Nanobody recognition of a DUF3297 domain-containing protein

The target is a DUF3297 domain-containing protein from Malikia.

Target sequence: MSDNRPALPDHLSIDPRSPHHVAAVFEHDIGILFNGKDRSDVCEYCISEGWVKVPAGKTVDRKGFPLLIKLKGQVEVFYR

Starting nanobody, numbered sequentially along the chain: EVQLVESGGGLVQAGGSLRLSCVASGIIIRNSMLAWYRQPPGNERDWVATIIRGNKLYADSVKGRFTVSRDNAKNTLYLQMNSLEPEDTATYYCWDYINEIWGQGTLVTVSS

Structure prediction before any mutation:
Amino acid sequence: MSDNRPALPDHLSIDPRSPHHVAAVFEHDIGILFNGKDRSDVCEYCISEGWVKVPAGKTVDRKGFPLLIKLKGQVEVFYR
Amino acid sequence: EVQLVESGGGLVQAGGSLRLSCVASGIIIRNSMLAWYRQPPGNERDWVATIIRGNKLYADSVKGRFTVSRDNAKNTLYLQMNSLEPEDTATYYCWDYINEIWGQGTLVTVSS
Repeated sequence: MSDNRPALPDHLSIDPRSPHHVAAVFEHDIGILFNGKDRSDVCEYCISEGWVKVPAGKTVDRKGFPLLIKLKGQVEVFYR
Repeated sequence: EVQLVESGGGLVQAGGSLRLSCVASGIIIRNSMLAWYRQPPGNERDWVATIIRGNKLYADSVKGRFTVSRDNAKNTLYLQMNSLEPEDTATYYCWDYINEIWGQGTLVTVSS
């Protein structure tokens, strides 16, 4: 069996300006389980450190970027 | 110059559907990280959905009901809104993260 999609990294951000952004991964739709629950709002994750960043409440700064909060827990990632 | 123009808003009954469009000019939409936001009356703008390449993110409140997509040939971002609720009433804006520009907005009113 082969899958020519890039391996999902330990640390990944949707923000193209982040050093953790990997453009090739985002050609595909990514699933993220946080404490076993599929979340659709994860903007950044780190598996080894065990956290995700998600939008917080009323959630934009003046430039329209999400204000994010870090949630600690078990992270699993996959391609949909 | 760079411009984003939303359309497709209107009055709809709860349970109904609408599709919003955001037509871009002055940029190539395929190369951008794009989002829909909404501003309920008397409130701040809330994030709804983001699309970057083939990846799509959604606020929990719209997950399963709304779908973000784009048509690169028409340089247009879409928001398909199904199972609308009165809480979805807002002015909907598109946002381009790269060029840091908002559209002018389109009003969606969901009546019960």

Every structure and outcome described here is a prediction, and none comes from a binding measurement.

1. Ile52Pro, in the binder's CDR2, ranks lower than the starting design. Ile52 rests against target Phe26, whereas the proline candidate cannot be placed reliably on the target. Proline may restrict the loop unfavorably in this sequence. The starting nanobody remains the working design.

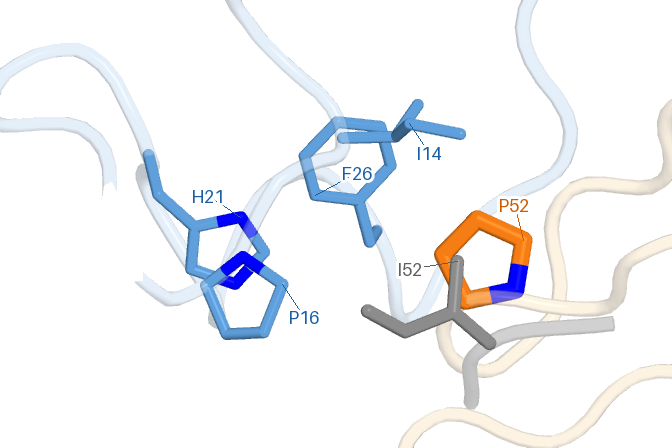
Ile52Pro near target Ile14, Pro16 and Phe26, with the old side chain gray, the new one orange and target residues blue. Only one of the repeated predictions is pictured each time, with dashes for its possible hydrogen bonds; some don't hold up in repeat predictions, and the text doesn't count them.

2. Ile52Pro/Gly54Ala/Asn55Tyr ranks about level with the working design and is not kept. Pro52 touches target Ile14 instead of Phe26. Ala54 retains the backbone hydrogen bond to target Phe26 and adds packing on His28. Tyr55 gives up asparagine's hydrogen bonds to target Phe26 and Ile30, but covers Ile14, Phe26, Ile30 and Ile32 and bonds to the Val42 backbone. This broader nonpolar contact may offset a cost of the proline.

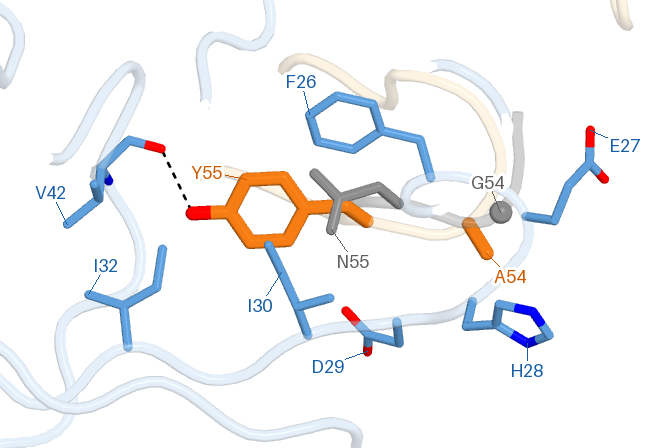
Asn55Tyr and Gly54Ala with target Phe26, His28, Ile30, Ile32 and Val42.

3. Arg53Ser/Lys56Tyr/Tyr58Ile is expected to hurt greatly. In the working design, Arg53 forms a salt bridge with target Glu27, Lys56 grazes target Asp29, and the Tyr58 backbone bonds to target Ser40. The candidate has no dependable placement, so the loss cannot be traced to any one mutation.

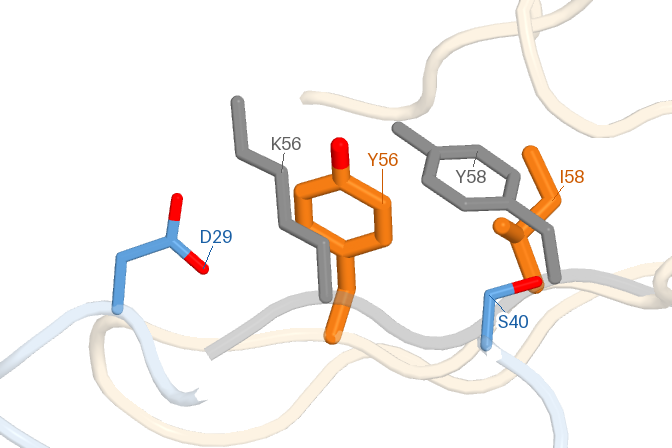
Tyr58Ile and Lys56Tyr beside target Asp29 and Ser40.

4. With Ile52Trp/Asn55Ser/Lys56His, the design ranks lower. Its position on the target is uncertain. Tryptophan may be too bulky where Ile52 meets target Phe26, and serine too short to replace Asn55 against target Ile30, but neither is tested alone.

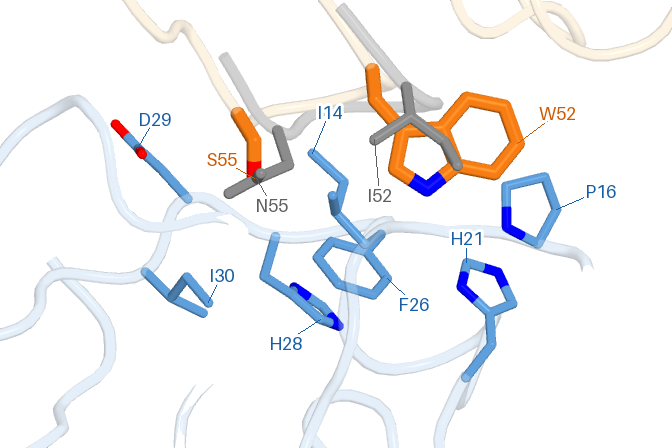
Asn55Ser and Ile52Trp near target Ile14, Phe26 and Ile30.

5. Asn55Ser/Tyr58Phe/Glu100Asp is expected to hurt. The nanobody docks differently, with Ser55 leaving target Phe26 and Ile30 to skim Asp41 and Pro55. Binder residue 58 loses its hydrogen bonds to target Ser40, and Asp100 in CDR3 lacks glutamate's salt bridges to target Arg17 and Lys63. These losses could be either causes or consequences of the shift.

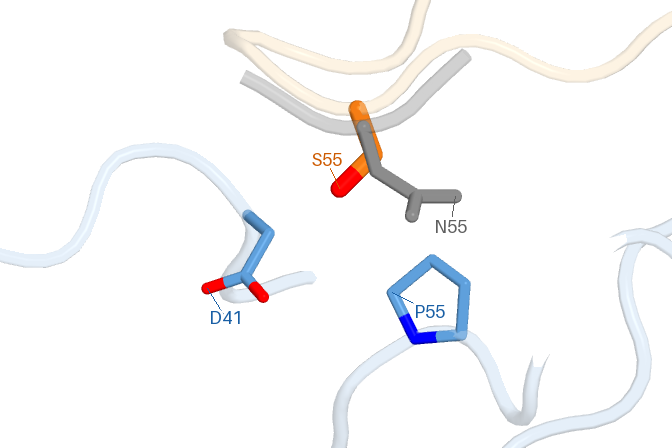
Asn55Ser near target Asp41 and Pro55, with the old binder laid onto the new pose.

6. Gly54Ala/Asn55Tyr/Tyr97Phe ranks higher and becomes the working design. Ala54 again reaches target His28, while Tyr55 lies on target Ile14, Phe26 and Ile30 and bonds to the Val42 backbone. In CDR3, residue 97 keeps target Phe65 and trades Pro66 for Gly64. An aromatic ring at binder position 55 plausibly suits its hydrophobic surroundings better than a small amide, although the gain belongs to the mutations jointly.

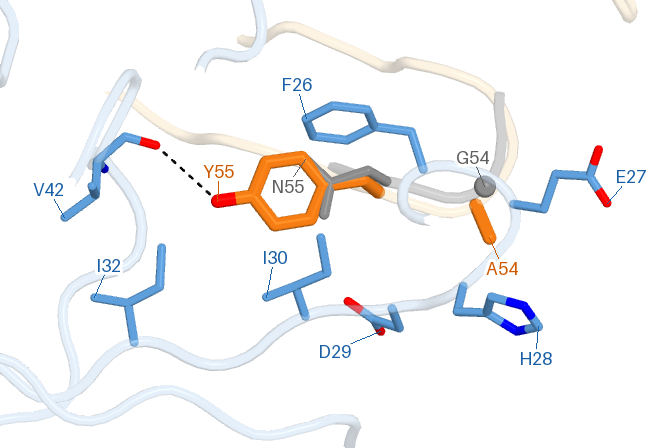
Asn55Tyr and Gly54Ala among target Phe26, His28, Ile30 and Val42.

7. Arg53Gln is expected to help and is carried forward. In the working design, Arg53 touches target Phe26 and Glu27 but no longer forms its salt bridge. Glutamine keeps that packing, and its neighbors gain contacts: Ala54 with target Glu27, Tyr55 with target Ile32, and the Lys56 backbone with target Asp29. The shorter, neutral side chain may let CDR2 settle more closely.

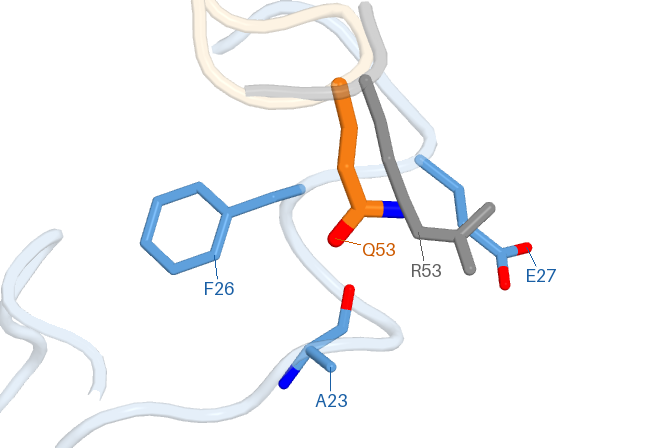
Arg53Gln beside target Ala23, Phe26 and Glu27.

8. Tyr55Phe leaves the ranking essentially unchanged, so tyrosine stays. Phenylalanine covers the same target residues, Ile14, Phe26, Ile30 and Ile32, but has no hydroxyl to bond with the Val42 backbone. The ring therefore appears to matter more than the hydrogen bond.

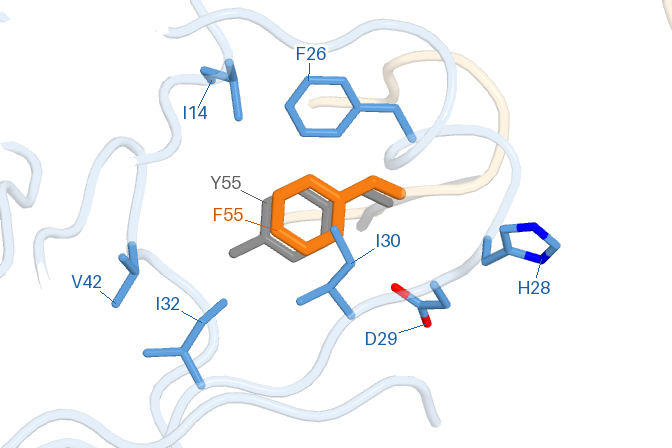
Tyr55Phe with target Ile14, Phe26, Ile30, Ile32 and Val42.

9. Met33Leu/Ile52Val/Phe97Tyr ranks higher, and all three mutations enter the working design. Leu33 in CDR1 keeps target Ile14 and Pro16 but releases Phe65, while Val52 holds target Ile14 and Phe26 as isoleucine does. Where Phe97 lies against target Phe65 and Pro66, the restored Tyr97 only brushes Arg17 and Pro66. Binder Trp95 takes up that packing, and binder Tyr37 moves from target Val60 and Gly64 to Pro66. The benefit may come from this redistribution, with no single mutation shown to be responsible.

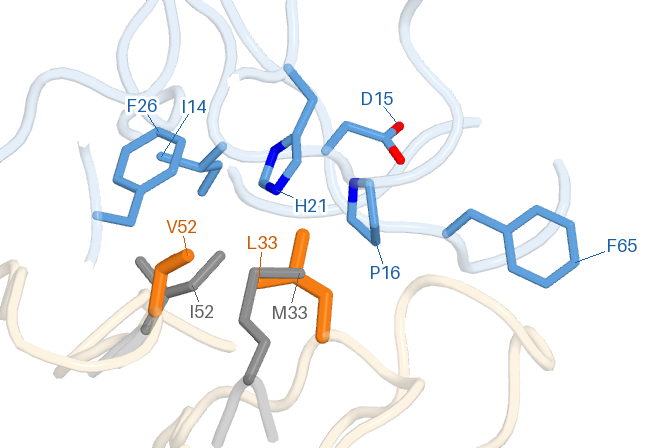
Met33Leu and Ile52Val near target Ile14, Pro16, Phe26 and Phe65.

10. Leu33Trp/Val52Trp/Glu100Trp ranks far lower. Trp33 adds contact with target Asp15 and Phe65, Trp52 adds target Pro16 and His21, and residue 100 moves from target Phe65 to Lys63. Touching more of the target need not mean fitting it better, and these large rings may crowd a surface that smaller side chains already fill.

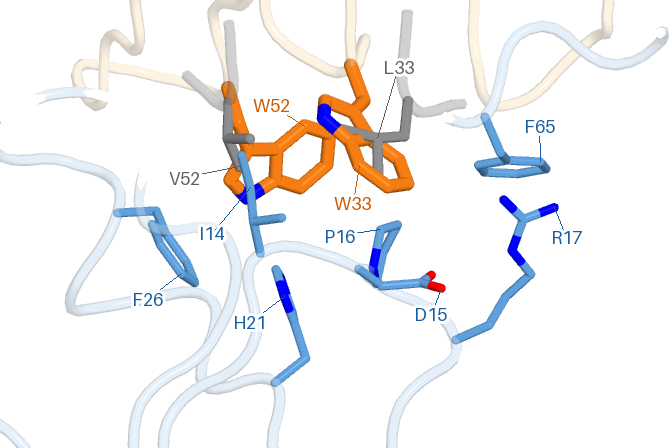
Leu33Trp and Val52Trp among target Ile14, Asp15, Pro16, His21 and Phe65.

11. Trp95Met is expected to make little difference and is not adopted. Tryptophan lies against target Phe65 and Pro66, whereas methionine scarcely reaches Phe65. This CDR3 packing thus seems dispensable, and is unlikely by itself to explain the gain in candidate 9.

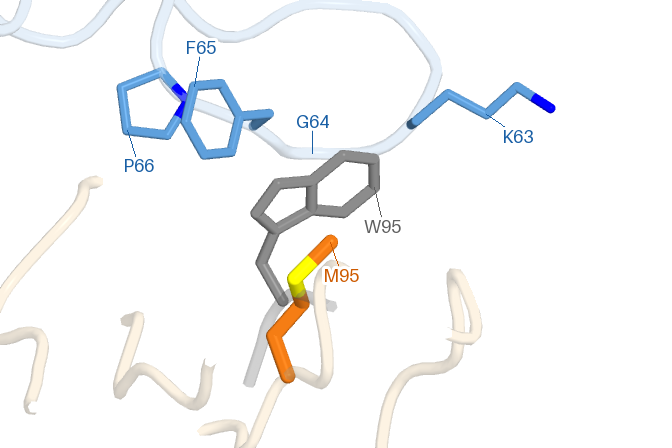
Trp95Met beside target Lys63, Gly64, Phe65 and Pro66.

12. The candidate carrying Ala54Ser/Tyr55Arg/Leu57Ile ranks much lower. Ser54 loses alanine's packing on target Glu27 and His28, and Ile57 exchanges target Val42 for Ile14. Arg55 keeps target Phe26 and the bond to Val42 but loses Ile14, Ile30 and Ile32. A charged group probably suits this nonpolar patch poorly, and a new salt bridge from binder Asp46 to target Lys58 does not rescue the candidate.

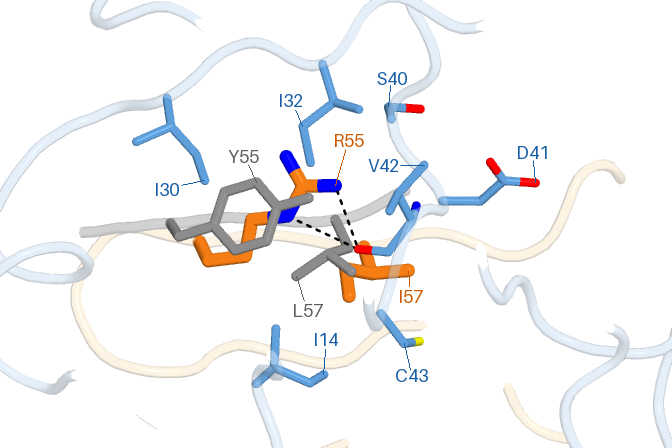
Tyr55Arg and Leu57Ile with target Ile14, Ile30, Ile32 and Val42.

13. Ala54Gln is expected to hurt. Like alanine, glutamine bonds through its backbone to target Phe26 and touches Glu27 and His28, so the local contacts do not explain the result. Farther away, binder Trp95 and Trp102 lose target Pro66 while other contacts form, which may indicate that the longer side chain shifts the nanobody.

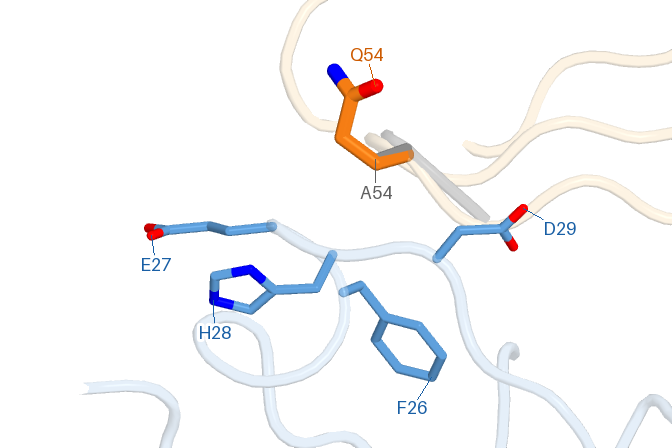
Ala54Gln beside target Phe26, Glu27, His28 and Asp29.

14. Leu33Met/Gln53Arg/Ile98Thr ranks lower than the working design. Met33 trades target Pro16 for Phe65, and Thr98 loses isoleucine's hold on target Pro16 and Arg17. Arg53 regains the salt bridge to target Glu27, yet candidate 7 favors glutamine here. Both the returning arginine and the lost packing on target Pro16 may contribute.

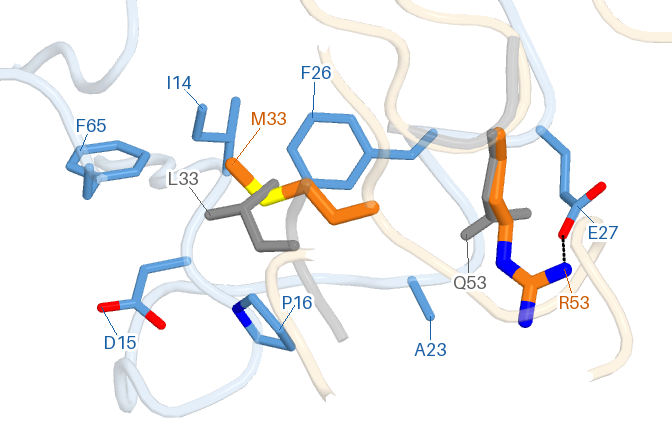
Leu33Met and Gln53Arg near target Ile14, Pro16, Glu27 and Phe65.

15. Leu33His/Ala54Thr/Tyr55Phe is expected to hurt severely. His33 keeps leucine's contacts but sets a polar ring against target Ile14 and Pro16. Thr54 gains a hydrogen bond to the target's Glu27 backbone and loses His28, while Phe55 loses target Ile32 and the bond to Val42. Since Tyr55Phe alone is neutral in an earlier background, suspicion falls mainly on the other two mutations.

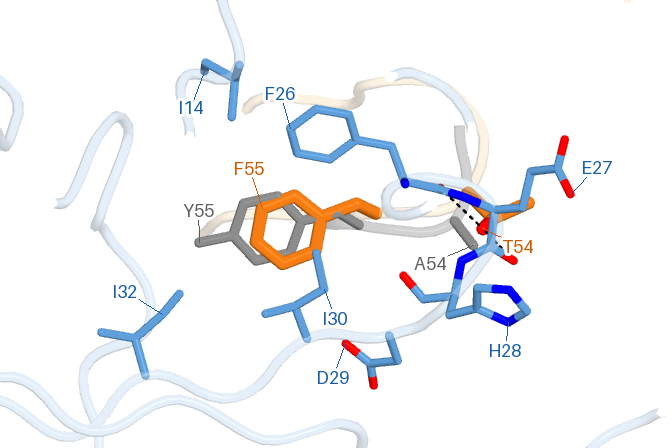
Tyr55Phe and Ala54Thr with target Phe26, Glu27, His28, Ile30 and Ile32.

16. With Leu33Phe/Gln53Lys/Tyr55Arg, the design ranks far lower. Phe33 adds target Asp15, and Lys53 touches target Phe26 as glutamine does. Arg55 loses target Phe26 and Ile32, and its hydrogen bond moves from Val42 to Ile30. Binder Val52 also loses target Phe26, and Ala54 its packing on target Glu27 and His28. As in candidate 12, replacing the ring with arginine may loosen CDR2, though its effect is not isolated.

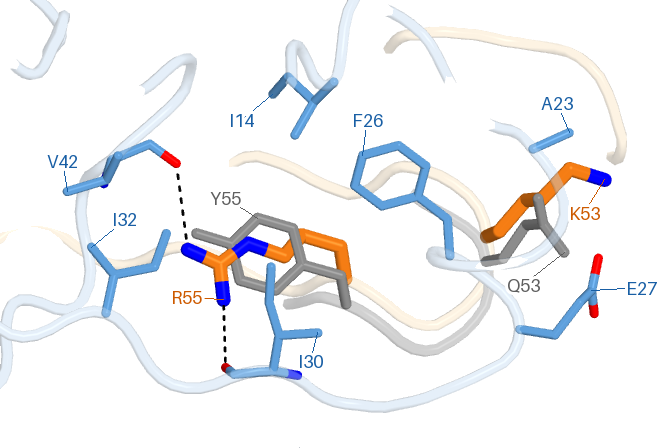
Tyr55Arg and Gln53Lys among target Ile14, Phe26, Glu27 and Ile30.

The best design is candidate 9, which ranks far higher than the start and has a confidently predicted interface. Its net mutations are Met33Leu/Ile52Val/Arg53Gln/Gly54Ala/Asn55Tyr.

Final sequence: EVQLVESGGGLVQAGGSLRLSCVASGIIIRNSLLAWYRQPPGNERDWVATIVQAYKLYADSVKGRFTVSRDNAKNTLYLQMNSLEPEDTATYYCWDYINEIWGQGTLVTVSS

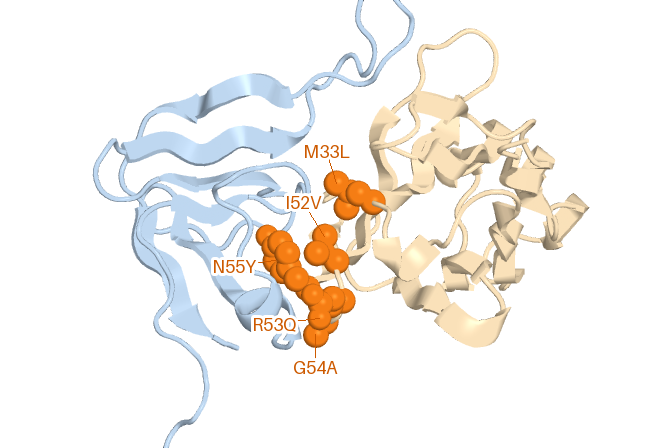
The final complex, with the target pale blue, the binder pale orange and side chains that differ from the start as orange spheres.

The predictions favor a binder whose CDR2 covers the hydrophobic patch of target Ile14, Phe26, Ile30 and Ile32. On the binder, they favor an aromatic ring at 55, with its hydroxyl optional, alanine at 54, and glutamine over arginine at 53. Modest aliphatic side chains at 33, 52 and 98 complete the packing around target Ile14, Pro16 and Phe26. Backbone hydrogen bonds join binder Ala54 to target Phe26 and binder Tyr58 to target Ser40, while binder Tyr37, Trp47 and Trp102 extend the interface onto the framework. Binder position 95 accepts either tryptophan or methionine.

The predictions disfavor glutamine at binder position 54 and, in the starting loop, proline at 52. On the weaker evidence of combined mutations, they also disfavor arginine or serine at 55, serine or threonine at 54, tryptophan at 52, and aromatic rings at 33. An added salt bridge or hydrogen bond is not expected to make up for a poorer nonpolar fit.